# Designing a minibinder against an ArsR family regulator

The target is an ArsR family regulatory protein from Bacteroidota.

Target sequence: MNDVFKAIADPTRREILLILAKGSENVNTIAEKFNMSRPAVSKHIKILAESNLVRLEQDITDSRQRNCFAQLEALHEVSAYLSKLEAFWDGKLGGLENFLKKERNS

Starting binder sequence: MNEIKRELKRVVRLMKRAQEAGESEIKEEDFEILASIAELMLKLNGEDDEELQEIVEMLEEIASQ

Computed backbone of the complex, before any changes:
């Protein structure tokens, strides 16, 4: 899912993830910490949820409140991307170095 | 998390070596993605992670070319 990369591209969303990695928080608390309006925070949370980096649960004590939980296992998509990029550049570098060796040895 | 850091380090080192060997096809999208990953890792591991700081510096060197 390429949505993970969109989600982590924004510094504010990275900070939100850091907070949630330490423990769940409700949207109002996140808004207060970032000095942001609740709609602005909800937009960030929606993007994070669409990438599966965050999940939302209705608060047991107040059904109008939603608690946010980090799902850092979604970062396995980062490892998949890095593996593909590593293979690409390893092959590219090997070909380039081989060509240069032939130029010198000829 | 340490696996991602090791993978990131390998990729960035390969890209830097490729650039030094004359490769010019490094995509800006990949730079932005890698920078975002490195910044996220710094926040999760701690801003004092010397390996991640080195990775960020290598990315900046690649981008400045």
């Amino acid at each position: 899912m390429n949505d993970v990369f969109k989600a982590i591209a924004d510094p504010t969303r990275r900070e939100i993830l850091l907070i949630l990695a330490k423990g769940s928080e409700n949207v109002n608390t996140i808004a207060e910490k970032f000095n942001m309006s609740r709609p602005a925070v909800s937009k960030h949370i929606k993007i994070l949820a669409e990438s599966n980096l965050v999940r939302l649960e209705q608060d047991i004590t107040d059904s109008r409140q939603r608690n946010c939980f980090a799902q850092l296992e979604a970062l396995h998509e980062v490892s998949a991307y890095l593996s593909k990029l590593e293979a690409f550049w390893d092959g590219k570098l090997g070909g380039l170095e081989n060509f240069l060796k032939k130029e010198r040895n000829s | 998390m340490n696996e991602i850091k090791r993978e990131l380090k390998r990729v960035v080192r390969l890209m830097k070596r490729a650039q030094e060997a004359g490769e010019s096809e490094i995509k800006e999208e990949d730079f932005e993605i890698l920078a975002s990953i490195a910044e996220l890792m710094l926040k999760l591991n701690g801003e004092d992670d010397e390996e991640l700081q080195e990775i960020v510096e290598m990315l900046e060197e690649i981008a400045s070319q």

All structures and outcomes here are computed predictions, and none has been measured in an experiment.

## The binder's two contact helices

Problem: How would you characterise the effect of E28R on binding?

Solution: Neutral; predicted binding is about the same, so the starting design remains the parent, the best design so far. Neither glutamate nor arginine at this helix 2 position keeps contact with the target, which may explain why reversing the charge matters little.

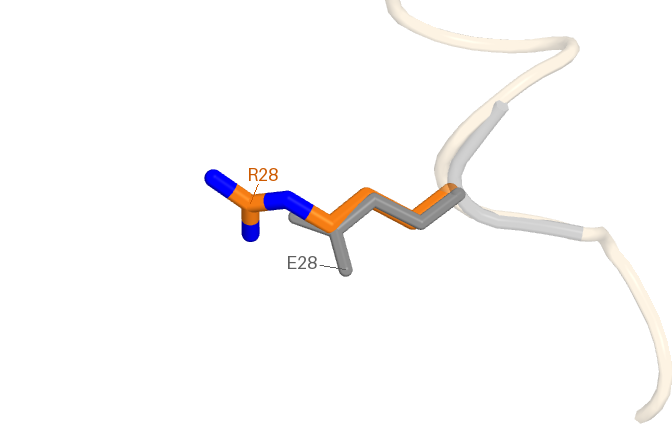
E28R is shown with the old side chain gray and the new one orange; target residues, blue in close-ups, are too distant to appear here. Only one of the repeated predictions is pictured each time, with dashes for its possible hydrogen bonds; the text counts only contacts that most of the models share.

Problem: Where does L34P stand relative to the parent?

Solution: Far behind in predicted binding. Binder L34 rests against target L85, whereas the proline design cannot be placed reliably on the target. Proline lacks a backbone amide hydrogen, so it probably disrupts helix 2 as well as removing a nonpolar contact.

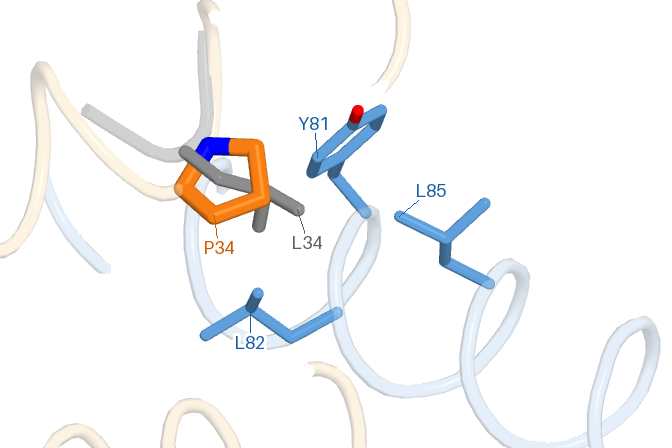
L34P is laid onto the parent's pose beside target Y81, L82 and L85.

Problem: Does K9I give the target a stronger partner?

Solution: Yes, a stronger one is predicted, and this design becomes the parent. Neither residue at this helix 1 position makes lasting target contact, but binder I4 now meets target L75, and binder I37 meets target L82. Isoleucine may act indirectly, by adjusting how the helices sit.

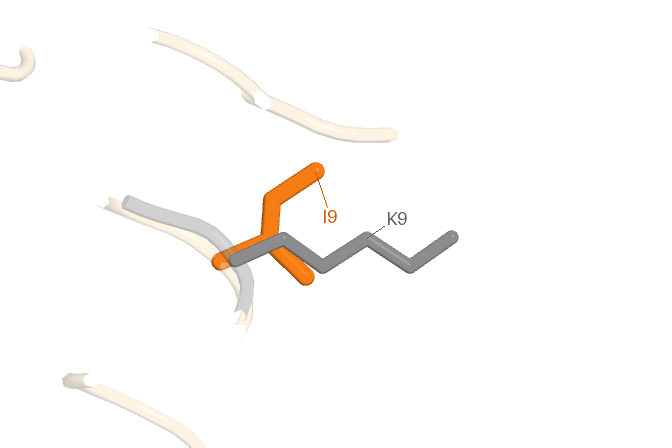
K9I is shown with no target residue near enough to draw.

Problem: Does M15A strengthen the binder's hold?

Solution: No, predicted binding weakens. Alanine on helix 1 still touches target W89, as methionine does, but binder D30 loses contact with target L85. A methyl group probably covers the broad tryptophan ring less well than a long, flexible methionine.

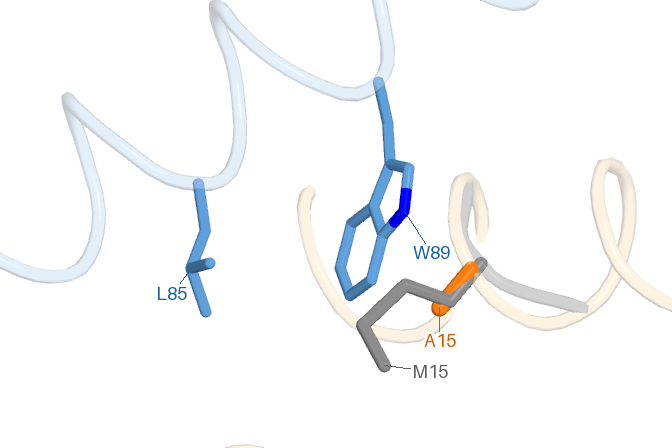
M15A appears beside target L85 and W89.

## The binder's loop and helix 1

Problem: S24D: keep or toss?

Solution: Either, since predicted binding is essentially unaffected; the parent stays. Neither serine nor aspartate at this loop position engages the target steadily, so the added charge finds no lasting partner, even with target K92 nearby.

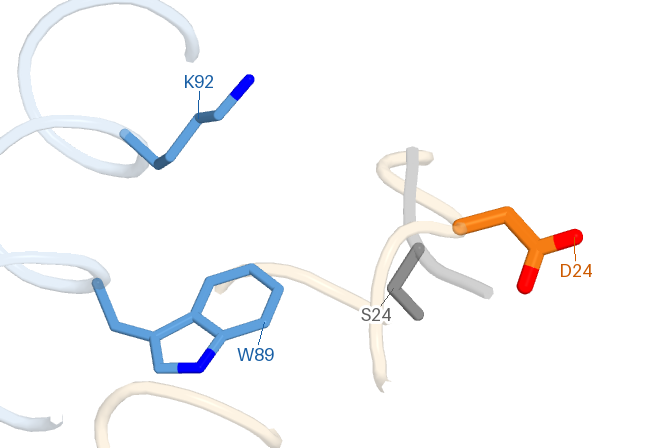
S24D is drawn with target W89 and K92.

Problem: What verdict would you give L8A?

Solution: Strongly unfavourable; predicted binding falls sharply. Binder L8, on helix 1, lies against target L82, which alanine only grazes. Binder K43 also loses its packing against target E15. Leucine's particular size and shape probably help seat the binder.

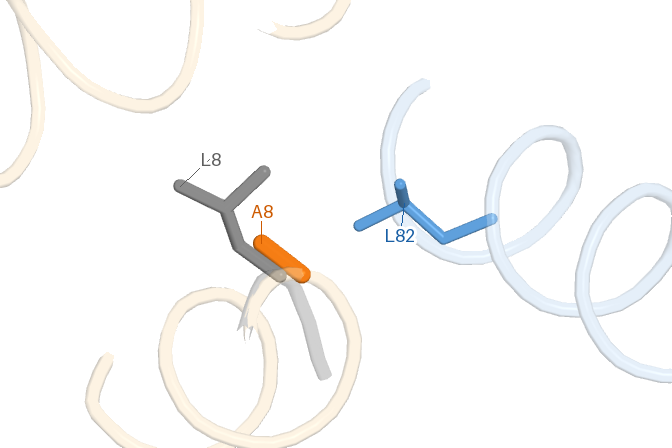
L8A is shown next to target L82.

Problem: How would you describe the effect of I26W?

Solution: Neutral; computed binding hardly changes, and the parent stays. Isoleucine and tryptophan both lean on target W89 from the loop. The larger ring gains no new partner, which suggests that isoleucine already supplies enough nonpolar surface.

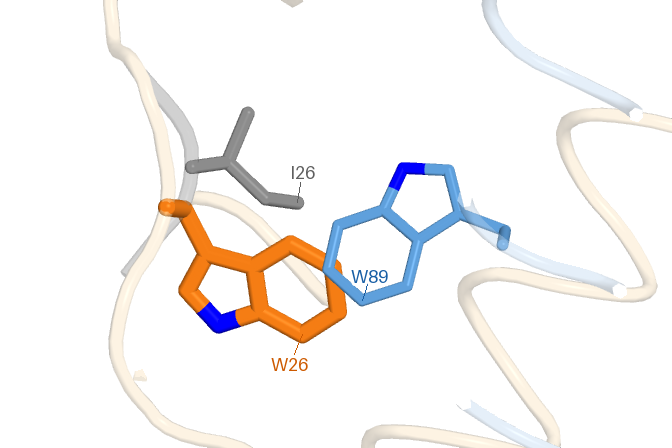
I26W appears with target W89.

Problem: Where does R17K rank against the parent?

Solution: Level in predicted binding, so it is not carried forward. Binder R17, on helix 1, touches target L93 and forms a salt bridge with target E97. Lysine keeps only the L93 contact, suggesting that this bridge contributes little.

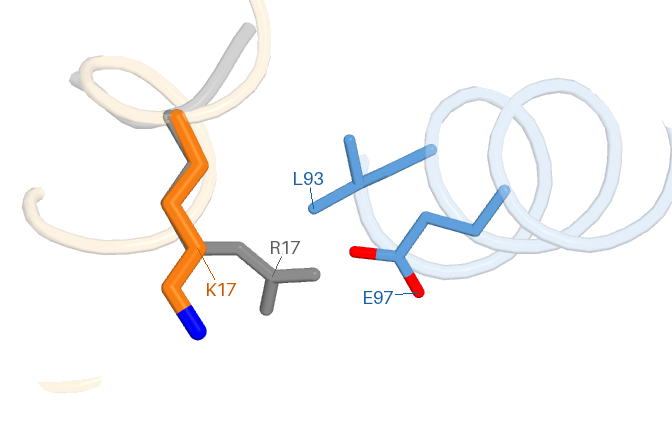
R17K is drawn beside target L93 and E97.

## The patch around target R14

Problem: Would K43L make the binder a stronger partner?

Solution: Yes, predicted binding improves, and K43L joins K9I in the parent. Lysine on helix 2 lies against target E15 and forms a salt bridge with it. Leucine gives up the bridge but touches target R14, E15 and L18. Charged side chains have nonpolar stems, and together with target L18 these probably offer a surface that suits leucine.

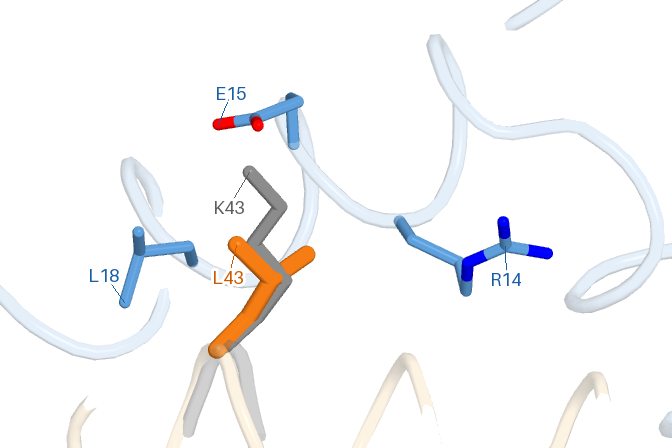
K43L is shown with target R14, E15 and L18.

Problem: Does E39D tighten the binder's grip?

Solution: No, modelled binding stays roughly where it was, and the parent is retained. Both acids contact target R14 from helix 2, and aspartate adds a salt bridge to it. The cost of taking water away from the charges may offset their attraction.

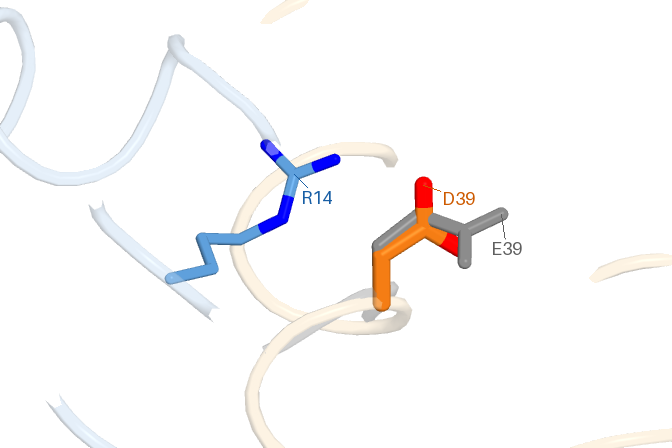
E39D appears next to target R14.

## Helix 1 along target S79 to L93

Problem: Should we keep or toss E7L?

Solution: Keep; predicted binding improves, and the parent now carries E7L+K9I+K43L. Glutamate touches target S79 and L82 and hydrogen-bonds to S79, while leucine contacts only L82. Elsewhere, salt bridges form from binder R10 to target D90 and from binder E25 to target K92, and binder L34 leaves target L85. A nonpolar neighbour probably suits target L82 better, though these wider shifts may also contribute.

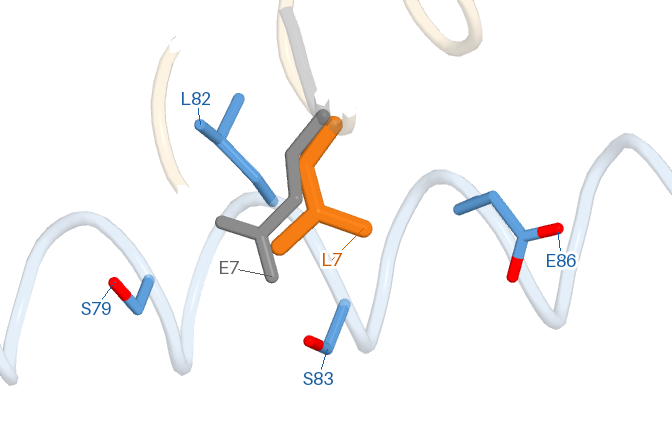
E7L is drawn with target S79, L82, S83 and E86.

Problem: What is your verdict on L14Y?

Solution: Unfavourable; computed binding goes down. Binder L14 contacts target E86, W89 and D90. Tyrosine trades E86 for target L93 and hydrogen-bonds to D90, while binder R10 loses its bridge to D90. The bulkier ring may disturb an arrangement that leucine fits, at a cost the hydrogen bond does not repay.

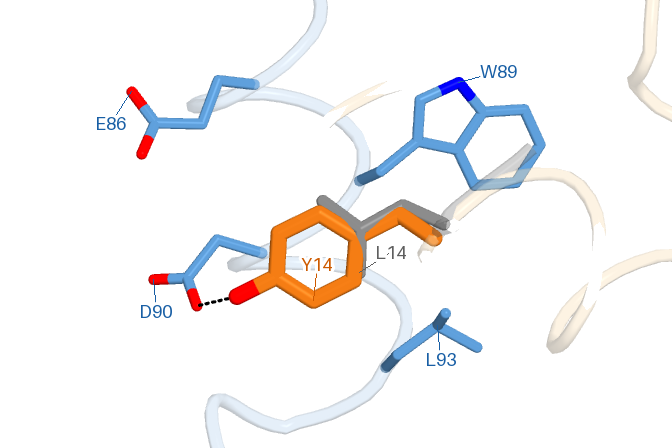
L14Y is shown among target E86, W89, D90 and L93.

Problem: What effect does A18L have on binding?

Solution: A neutral one is predicted, so the parent keeps alanine. Alanine touches target W89, and leucine reaches target L93 as well. Binder E23 gains a salt bridge to target K92 but leaves W89, and binder R10 loses its bridge to target D90. The gains and losses may cancel.

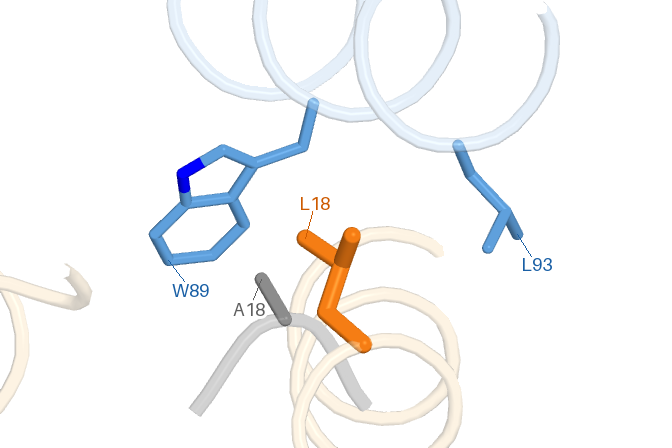
A18L appears beside target W89 and L93.

## Helix 2 and the surface around target Y81 and L82

Problem: Where does L42H stand next to the parent?

Solution: Behind it in predicted binding. Neither residue at this helix 2 position holds a target contact, and the changes elsewhere are gains, so the contacts do not explain the result. Histidine might support the binder's own fold less well.

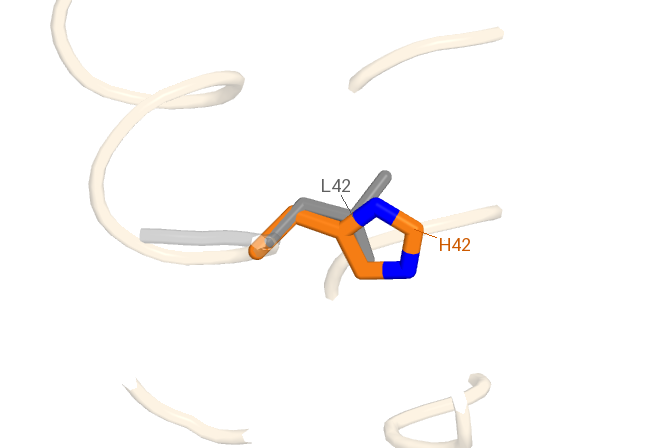
L42H is shown with no target residue within drawing distance.

Problem: Does D30W offer the target a stronger partner?

Solution: No, a weaker one is predicted. Binder D30, on helix 2, hydrogen-bonds to target Y81 and touches target L85. Tryptophan spreads over target L85, F88 and W89 without that bond, and binder I37 loses contact with Y81. Aspartate's small, charged side chain seems to offer something that extra nonpolar surface cannot replace.

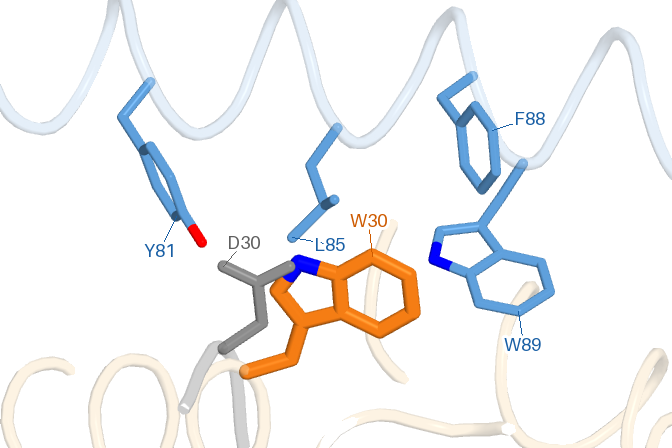
D30W is drawn with target Y81, L85, F88 and W89.

Problem: Does D30N strengthen the hold on the target?

Solution: No, modelled binding gets weaker. Asparagine keeps the hydrogen bond to target Y81 but loses the contact with target L85. The bond alone is thus not enough. Both replacements remove the negative charge, which suggests that the carboxylate itself matters.

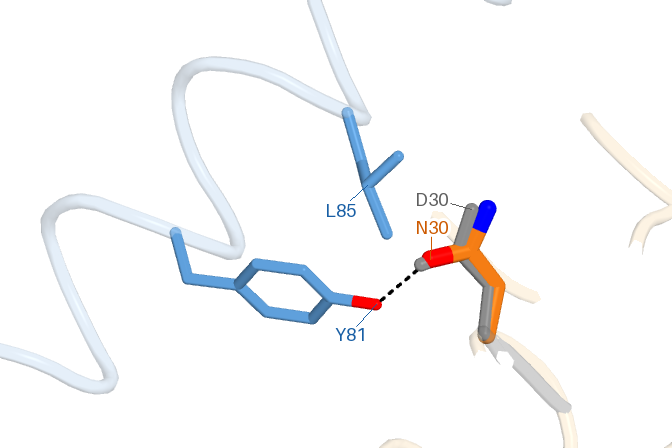
D30N appears with target Y81 and L85.

Problem: L8W: keep or toss?

Solution: Toss; predicted binding is far worse. Tryptophan on helix 1 still meets target L82, as leucine does, while binder E25 loses its salt bridge to target K92. Those contacts hardly account for so large a drop. Since alanine also fares badly, the site probably needs a close fit of size and shape.

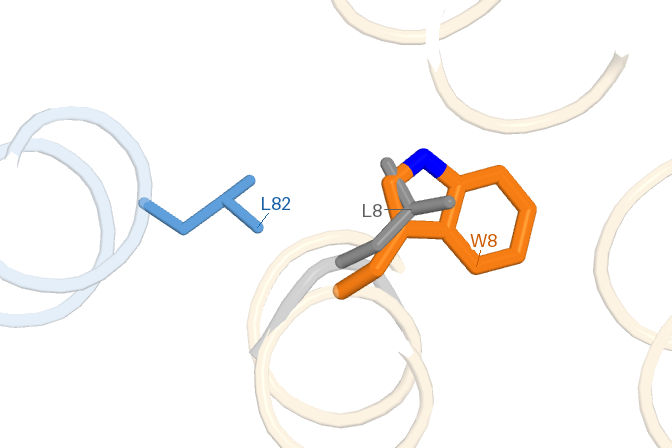
L8W is shown beside target L82.

## The whole interface

The best design overall is E7L+K9I+K43L. It is predicted to bind far better than the starting design, and its interface is modelled with confidence.

Final binder sequence: MNEIKRLLIRVVRLMKRAQEAGESEIKEEDFEILASIAELMLLLNGEDDEELQEIVEMLEEIASQ

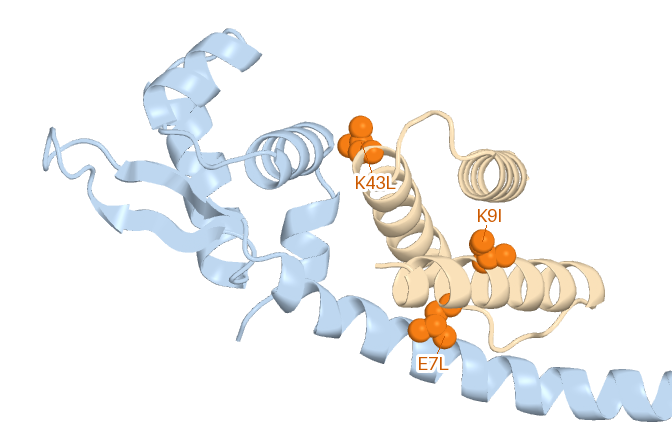
The final complex shows the target in pale blue and the binder in pale orange, with side chains that differ from the start as orange spheres.

The predictions favour a binder that lays well-fitted nonpolar side chains along the target's helices. On helix 1, binder L7, L8 and V11 gather around target L82, while binder L14, M15 and A18 join loop residue I26 around target W89. On helix 2, binder I33 and I37 meet target Y81, and binder L40, L43 and L44 cover the patch spanning target I8, R14, E15 and L18. Isoleucine is also favoured over lysine at binder position 9, despite having no steady target contact.

Among polar residues, the predictions favour aspartate at binder position 30, facing target Y81. Individual salt bridges seem less decisive: losing one at binder position 17 or gaining one at 39 changes little, and leucine outperforms a bridging lysine at 43.

The binder mutations they most strongly disfavour are proline at 34 and either alanine or tryptophan at 8. They also argue against alanine at 15, tyrosine at 14, histidine at 42, and asparagine or tryptophan at 30. Across these designs, the models reward how well a side chain fits more than how many target residues it touches.